Target, a cupin type-2 domain-containing protein (possibly one domain of it): MPLSSTEDRLGRPSRSRVEKKQRRKSANFNFSLVNFYAGAKNKFHSHTSDQILFVTKGEGIVASEAEEVGISTGDTAFIPAGEKHWHGAADGQDFTHISLTGADSETTQYDD

Starting binder, a nanobody: EVQLVESGGGLVQAGGSLRLSCVASGIDISGNWLAWYRQPPGNERDWVATIVLGVTEYADSVKGRFTVSRDNAKNTLYLQMNSLEPEDTATYYCWDNNVYIWGQGTLVTVSS

Predicted starting complex, target first:
């Protein structure tokens, strides 16, 4: 299971599963560490699975079309499958979080 | 904002080579699940190649001709395209699966 950007592991999208070429990969989950700098934020998107974010460092924002919520180190955000949202670092802050989705989750990005 | 900016596209003769670059800002791409996609004129966006940590995977149509790599110090993803064919004509996009962001694309035209 890839745990950080420095791990020599595994995991990529494909029509056939790339995990056959790797020593170990979760059949059920995509698990990753994500680093945002200087208030950077992604764009509205949705996933076909639920998503859990766990904040490991810094200050972030998770936003749906209806609301924006600040999150900080130790907080967990739960984003239901299909919910249109964005997230990233709070203004002027860095933000690191774990992301957990279903292994077969597909993402739709709405802007651009 | 998180941004991915592709460059290196252009007009090239069949049998030629190009190297595409995708420079990221607002995030650290080290270890991220990164991919190249391409969209031929009038068609859907097709997967080309993926890199996560040091593991790569390729679409069957480009295996042996294309190589994906990254330079973590420059926060840049590359696609080396060799032995280009007219069927490789497309707009090429980079995608970061950790933050769900597309680049704006760079056009590659392969003439016969």
């Amino acid at each position: 299971m890839p745990l950080s950007s420095t791990e020599d592991r595994l995991g990529r999208p494909s029509r056939s599963r790339v995990e056959k070429k790797q020593r170990r990969k979760s059949a059920n989950f995509n698990f990753s560490l994500v680093n945002f700098y200087a208030g950077a934020k992604n764009k509205f998107h949705s996933h076909t699975s639920d998503q859990i974010l766990f904040v490991t460092k810094g200050e972030g924002i998770v936003a749906s079309e209806a609301e924006e919520v600040g999150i900080s180190t130790g907080d967990t955000a739960f984003i239901p499958a299909g919910e249109k949202h964005w997230h990233g670092a709070a203004d002027g802050q860095d933000f690191t979080h774990i992301s957990l989705t279903g292994a077969d989750s597909e993402t739709t990005q709405y802007d651009d | 904002e998180v941004q991915l900016v592709e460059s290196g596209g252009g007009l090239v003769q069949a049998g030629g080579s190009l190297r595409l670059s995708c420079v990221a800002s607002g995030i650290d791409i080290s270890g991220n699940w990164l991919a190249w996609y391409r969209q031929p004129p009038g068609n859907e966006r097709d997967w080309v190649a993926t890199i996560v940590l040091g593991v790569t995977e390729y679409a069957d149509s480009v295996k042996g001709r294309f190589t994906v790599s990254r330079d973590n110090a420059k926060n840049t993803l590359y696609l080396q395209m060799n032995s280009l064919e007219p069927e490789d004509t497309a707009t090429y996009y980079c995608w970061d699966n950790n933050v769900y962001i597309w680049g704006q694309g760079t056009l590659v035209t392969v003439s016969s």

The site lies on the target's strands, at S32 to F36, H45, H47, Q51, S99, T107 and Q109, and on loop residues Y37 and A40 to K43. The nanobody meets it with CDR1, CDR3 and some framework. Numbering is sequential along each chain, with no antibody scheme. All structures and outcomes here are computed, with nothing measured in a lab. Each step edits the parent sequence, meaning the best design so far.

Q: Is the Y100→N variant worth synthesizing for tighter binding?

A: No, it is predicted to bind far worse. The binder's Y100, in CDR3, rests against the target's H45, H47 and T107 and hydrogen bonds to Q51. With asparagine, no reliable binding arrangement emerges. The short amide can still hydrogen bond, but probably cannot replace the ring's reach and broad surface.

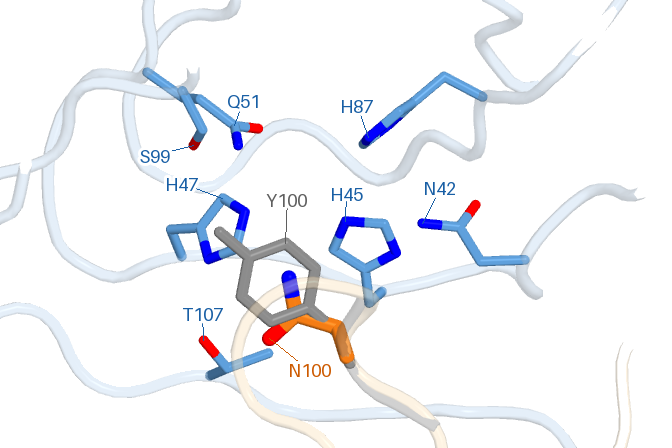
Y100→N overlaid on the parent's pose near target H45, H47, Q51 and T107, with the old side chain gray, the new one orange and target residues blue. The close-ups each come from a single predicted structure, whose polar contacts are dashed; the description keeps to bonds found in a majority of the models.

Q: Does G31→K/Y100→I sacrifice binding strength?

A: Yes, predicted strength falls sharply. The binder's G31, in CDR1, has no stable contact to lose, whereas Y100 gives up the ring that lies against the target's histidines. The variant cannot be placed with confidence. Isoleucine may be a poor substitute for a flat aromatic, though the lysine could also contribute.

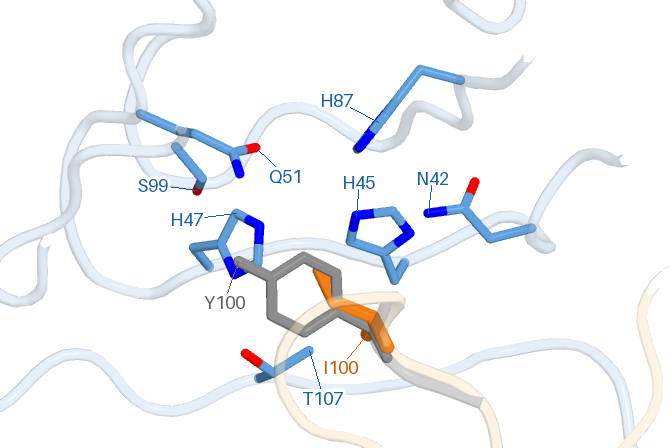
Y100→I overlaid on the parent's pose near target H45, H47, Q51 and T107.

Q: Does G26→Q/L53→P make the nanobody bind the target better?

A: No, modelled binding is much worse. The binder's G26, in CDR1, forms a backbone-to-backbone hydrogen bond with target Y37, while L53 in CDR2 makes no lasting contact. The variant finds no convincing fit. Losing glycine and adding proline both restrict the backbone, so either could be responsible.

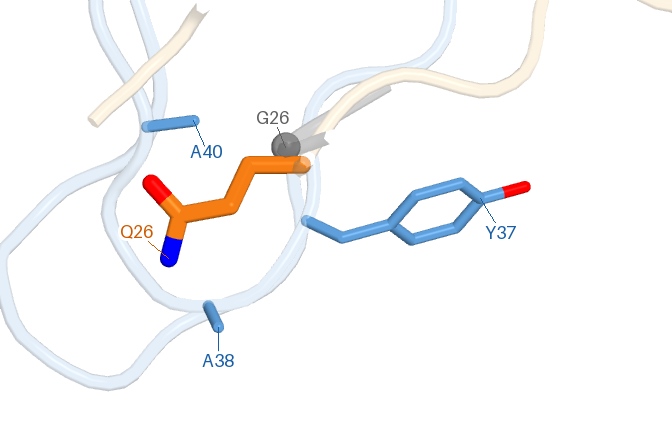
G26→Q beside target Y37, A38 and A40.

Q: Is E57→D worth making if the goal is tighter binding?

A: Probably not; predicted binding looks unchanged. This CDR2 edit keeps the charge and shortens a side chain that has no regular partner. The aspartate just grazes target S14, the pose moves, and the binder's Y100 gains a backbone hydrogen bond to target Q109. None of this adds up to an advantage, so E57 stays.

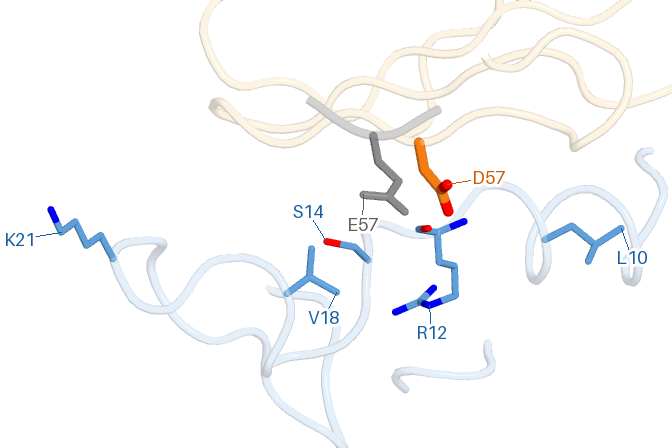
E57→D with target R12, S14 and V18.

Q: Does L53→M cost any binding strength?

A: No, strength is expected to be preserved. The pose shifts, but neither leucine nor methionine holds a contact with the target from this CDR2 position. Exchanging hydrophobic side chains outside the main interface seems to matter little, and the parent sequence is kept.

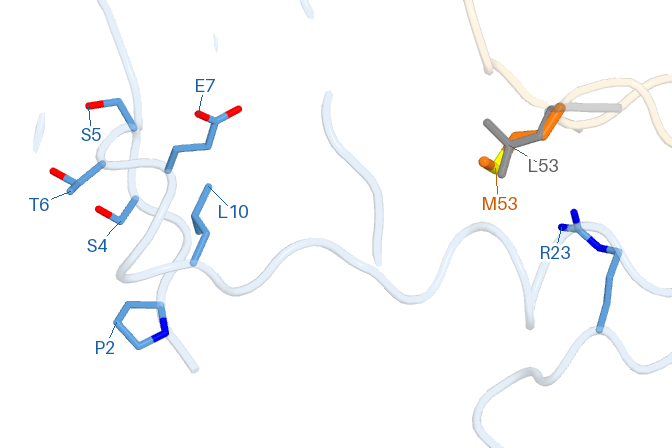
L53→M with target P2, S4, E7 and L10.

Q: Does G26→Q alone improve binding?

A: No, predicted binding drops steeply. The parent's backbone bond to target Y37 gives way to a complex with no dependable pose, so this edit is damaging even without the proline from step 3. Glycine may allow a bend or a close approach that glutamine cannot.

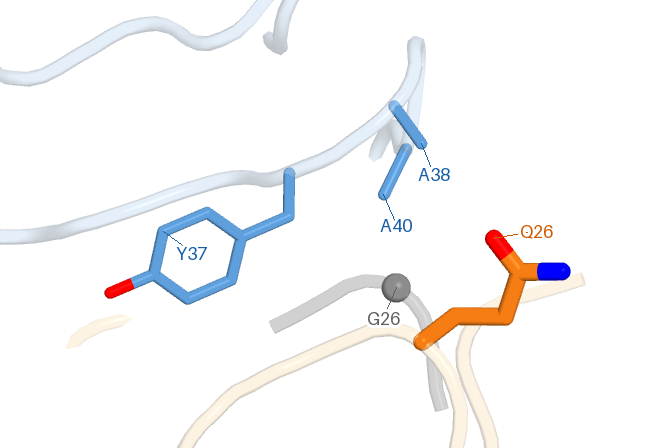
G26→Q near target Y37, A38 and A40.

Q: Would V99→I be worth synthesizing to get a tighter binder?

A: No, it is expected to bind far more weakly. The binder's V99, in CDR3, packs against target F36 and makes a backbone hydrogen bond to N42. Isoleucine adds only one carbon, yet the variant has no trustworthy placement. Space here may be tight, with extra bulk upsetting both the packing and the backbone bond.

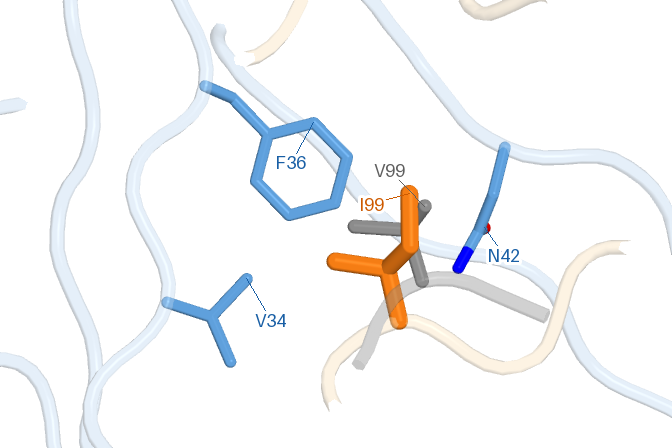
V99→I among target V34, F36 and N42.

Q: Does I101→T give up binding strength?

A: No, computed strength holds about level. The binder's I101, in CDR3, lies against target N42 and K43, while the smaller threonine only brushes N42 and Q109 in a shifted pose. The isoleucine's packing therefore appears dispensable, perhaps because these polar neighbours have little need of a hydrophobic partner. With no gain, the edit is not kept.

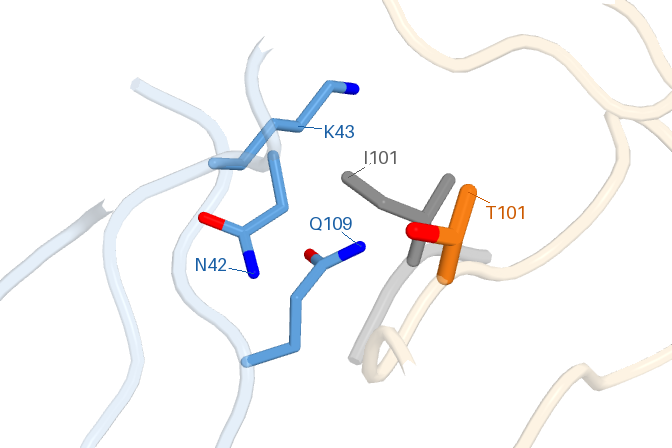
I101→T with target N42, K43 and Q109.

Q: Does W33→Y/L53→N make the binder hold the target better?

A: No, predicted binding stays about the same. In CDR1, the binder's W33 skims target N30; after a shift in pose, the tyrosine leans on target L3 instead. Binder position 53 remains without a steady partner when made polar. The new contact lies outside the main site and brings no evident benefit, so neither edit is retained.

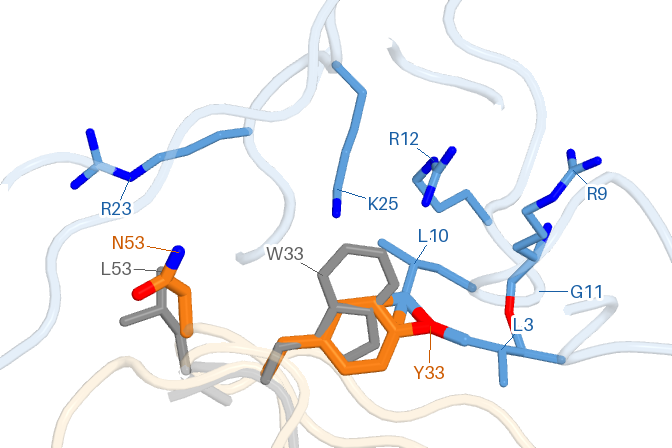
W33→Y/L53→N with target L3, L10, R23 and K25.

Q: Is G31→S worth synthesizing for a tighter grip?

A: Probably not; modelled binding is much as before. The pose moves, but serine, like glycine, forms no persistent target contact from this CDR1 position. Unlike G26, this glycine has no backbone bond to the target at stake, which may be why it accepts a small side chain. The parent sequence stands.

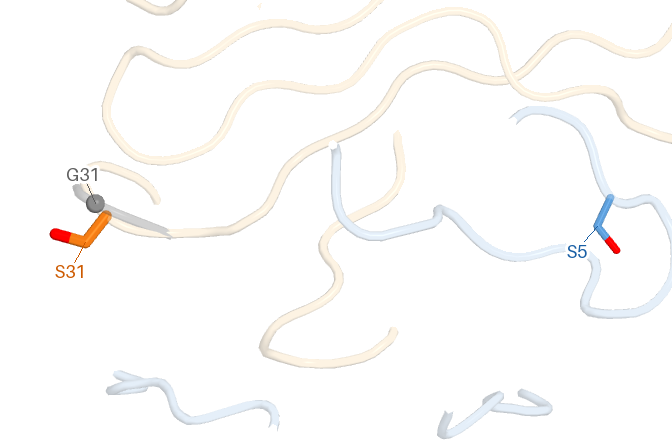
G31→S near target S5.

Q: Does D28→W/W33→R sacrifice binding strength?

A: No, predicted strength improves, and both CDR1 edits enter the parent sequence. The binder's D28 pairs its backbone with that of target N35 and packs against Y37. In a shifted pose, tryptophan keeps both interactions and also lies against N35. At binder position 33, a faint touch on target N30 gives way to arginine packing on L3, though its positive charge sits close to that of target K25. The broad tryptophan ring covering more of the site is a plausible source of the gain, but neither edit is tested alone.

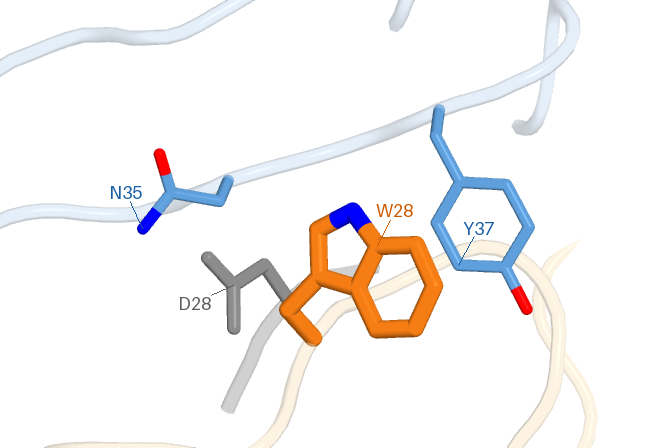
D28→W beside target N35 and Y37.

Q: On this new parent sequence, does G26→Q help binding?

A: No, it is again predicted to bind far worse. In the parent, the binder's G26 still hydrogen bonds to target Y37 through its backbone, and the glutamine variant yields no credible pose. The nearby tryptophan does not compensate, which suggests that the need for glycine comes from the local backbone geometry.

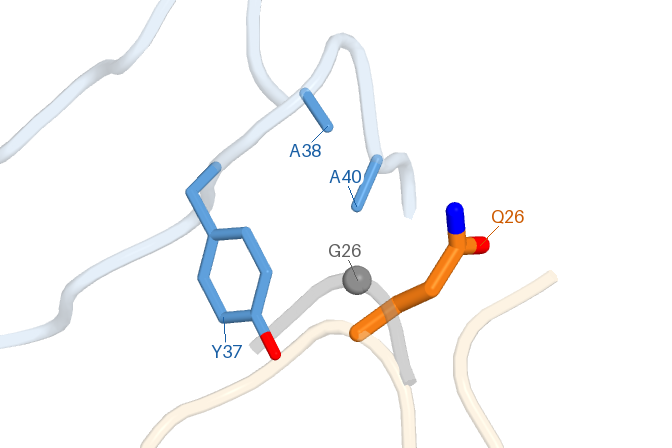
G26→Q in the updated parent, with target Y37, A38 and A40.

Q: Is V99→N worth making in pursuit of tighter binding?

A: No, the prediction is for much weaker binding. Valine packs on target F36 while its backbone bonds to N42; with asparagine, the complex cannot be modelled confidently. A polar amide is a poor match for a phenyl ring. Since hydrophobic isoleucine also fares badly, the position seems to need valine's size and shape as well as its nonpolar surface.

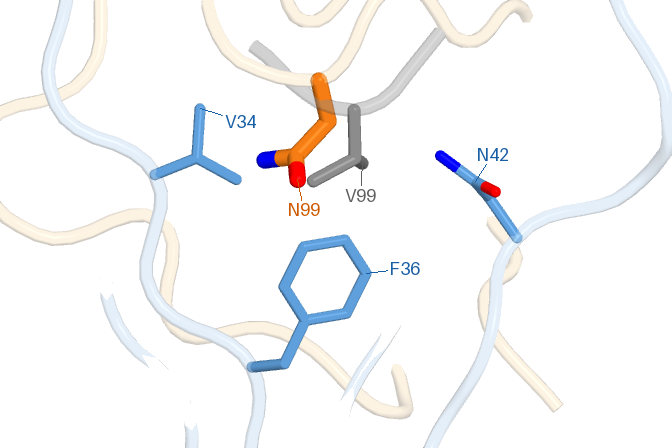
V99→N among target V34, F36 and N42.

Q: Does G26→S/Y100→D come at the expense of binding strength?

A: Yes, a large loss is predicted. The edits alter the binder glycine that bonds to target Y37 and remove the ring lying on target H45, H47 and T107, leaving no well-defined pose. A short, charged aspartate is unlikely to cover that patch. Both positions have already proved sensitive, so the loss cannot be assigned to either edit.

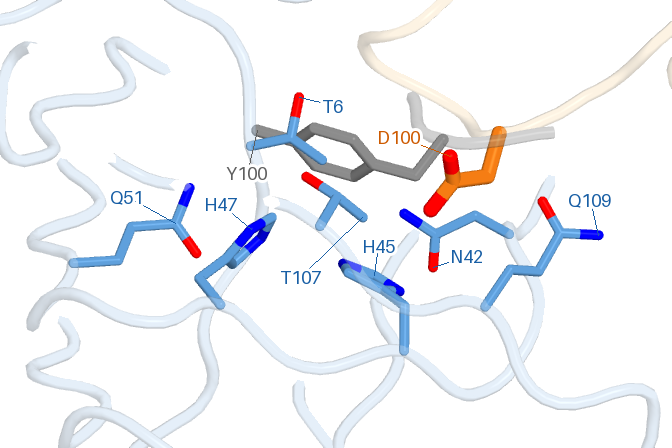
Y100→D near target H45, H47, Q51 and T107.

Q: Does I27→T make the nanobody bind better?

A: Yes, predicted binding goes up, and the edit joins the parent sequence. The binder's I27, in CDR1, packs against target N35 and F36. Threonine keeps a branched shape but adds a hydroxyl, and hydrogen bonds to both the backbone and side chain of N35. This polar match probably explains the gain.

The pose also adjusts. The binder's W28 trades its backbone-to-backbone bond with target N35 for another backbone hydrogen bond to that residue. In the framework, W102 gains packing on target Q109, while V2 loses its packing on target K41.

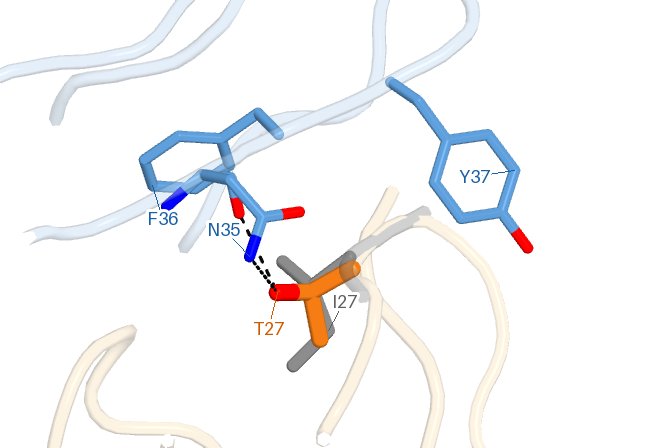
I27→T beside target N35, F36 and Y37.

Q: Is N98→G worth synthesizing if tighter binding is the aim?

A: No, it is predicted to bind worse. The binder's N98, in CDR3, hydrogen bonds to the backbone of target L33 and rests on V34, whereas glycine hardly reaches V34. As the pose shifts, binder Y100 gains a bond to target Q51, but T27 loses one to target N35. The asparagine probably helps hold the loop against the strand, and it stays.

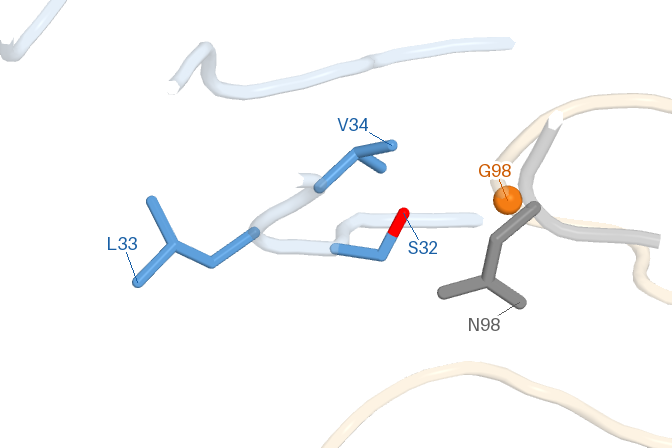
N98→G with target S32, L33 and V34.

The best design overall carries I27→T/D28→W/W33→R: EVQLVESGGGLVQAGGSLRLSCVASGTWISGNRLAWYRQPPGNERDWVATIVLGVTEYADSVKGRFTVSRDNAKNTLYLQMNSLEPEDTATYYCWDNNVYIWGQGTLVTVSS

It is predicted to bind far better than the starting nanobody, although its modelled interface is only moderately confident.

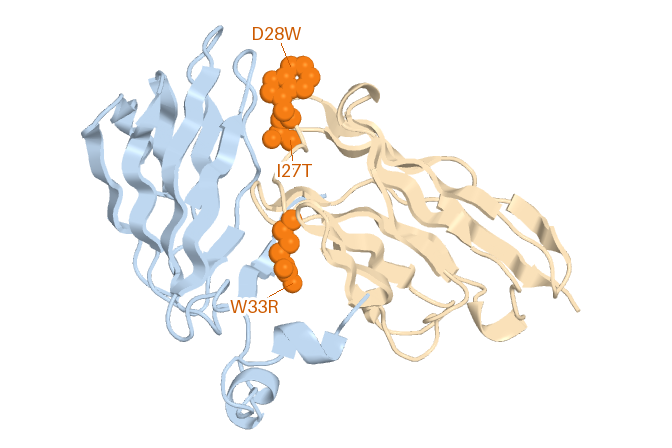
The final complex, with the target pale blue, the binder pale orange and side chains that differ from the start as orange spheres.

For this target, the predictions favor a CDR1 that follows the stretch from N35 to Y37. That means glycine at binder position 26 for backbone bonding to target Y37, and threonine at 27 for hydrogen bonds to target N35. A broad tryptophan at 28 covers both target residues, though its benefit is seen only together with arginine at 33.

In CDR3, they favor asparagine at 98 to bond with the target's L33 backbone, a compact valine at 99 against target F36, and tyrosine's ring at 100 over target H45, H47 and T107. Around these, binder V2 meets target F36, A40 and K41, while W95 and W102 pack on target Q109.

Binder positions 31, 53, 57 and 101 accept some substitutions with no predicted gain. The changes to avoid are adding a side chain at 26, removing the one at 98, making 99 larger or polar, and giving up the aromatic ring at 100.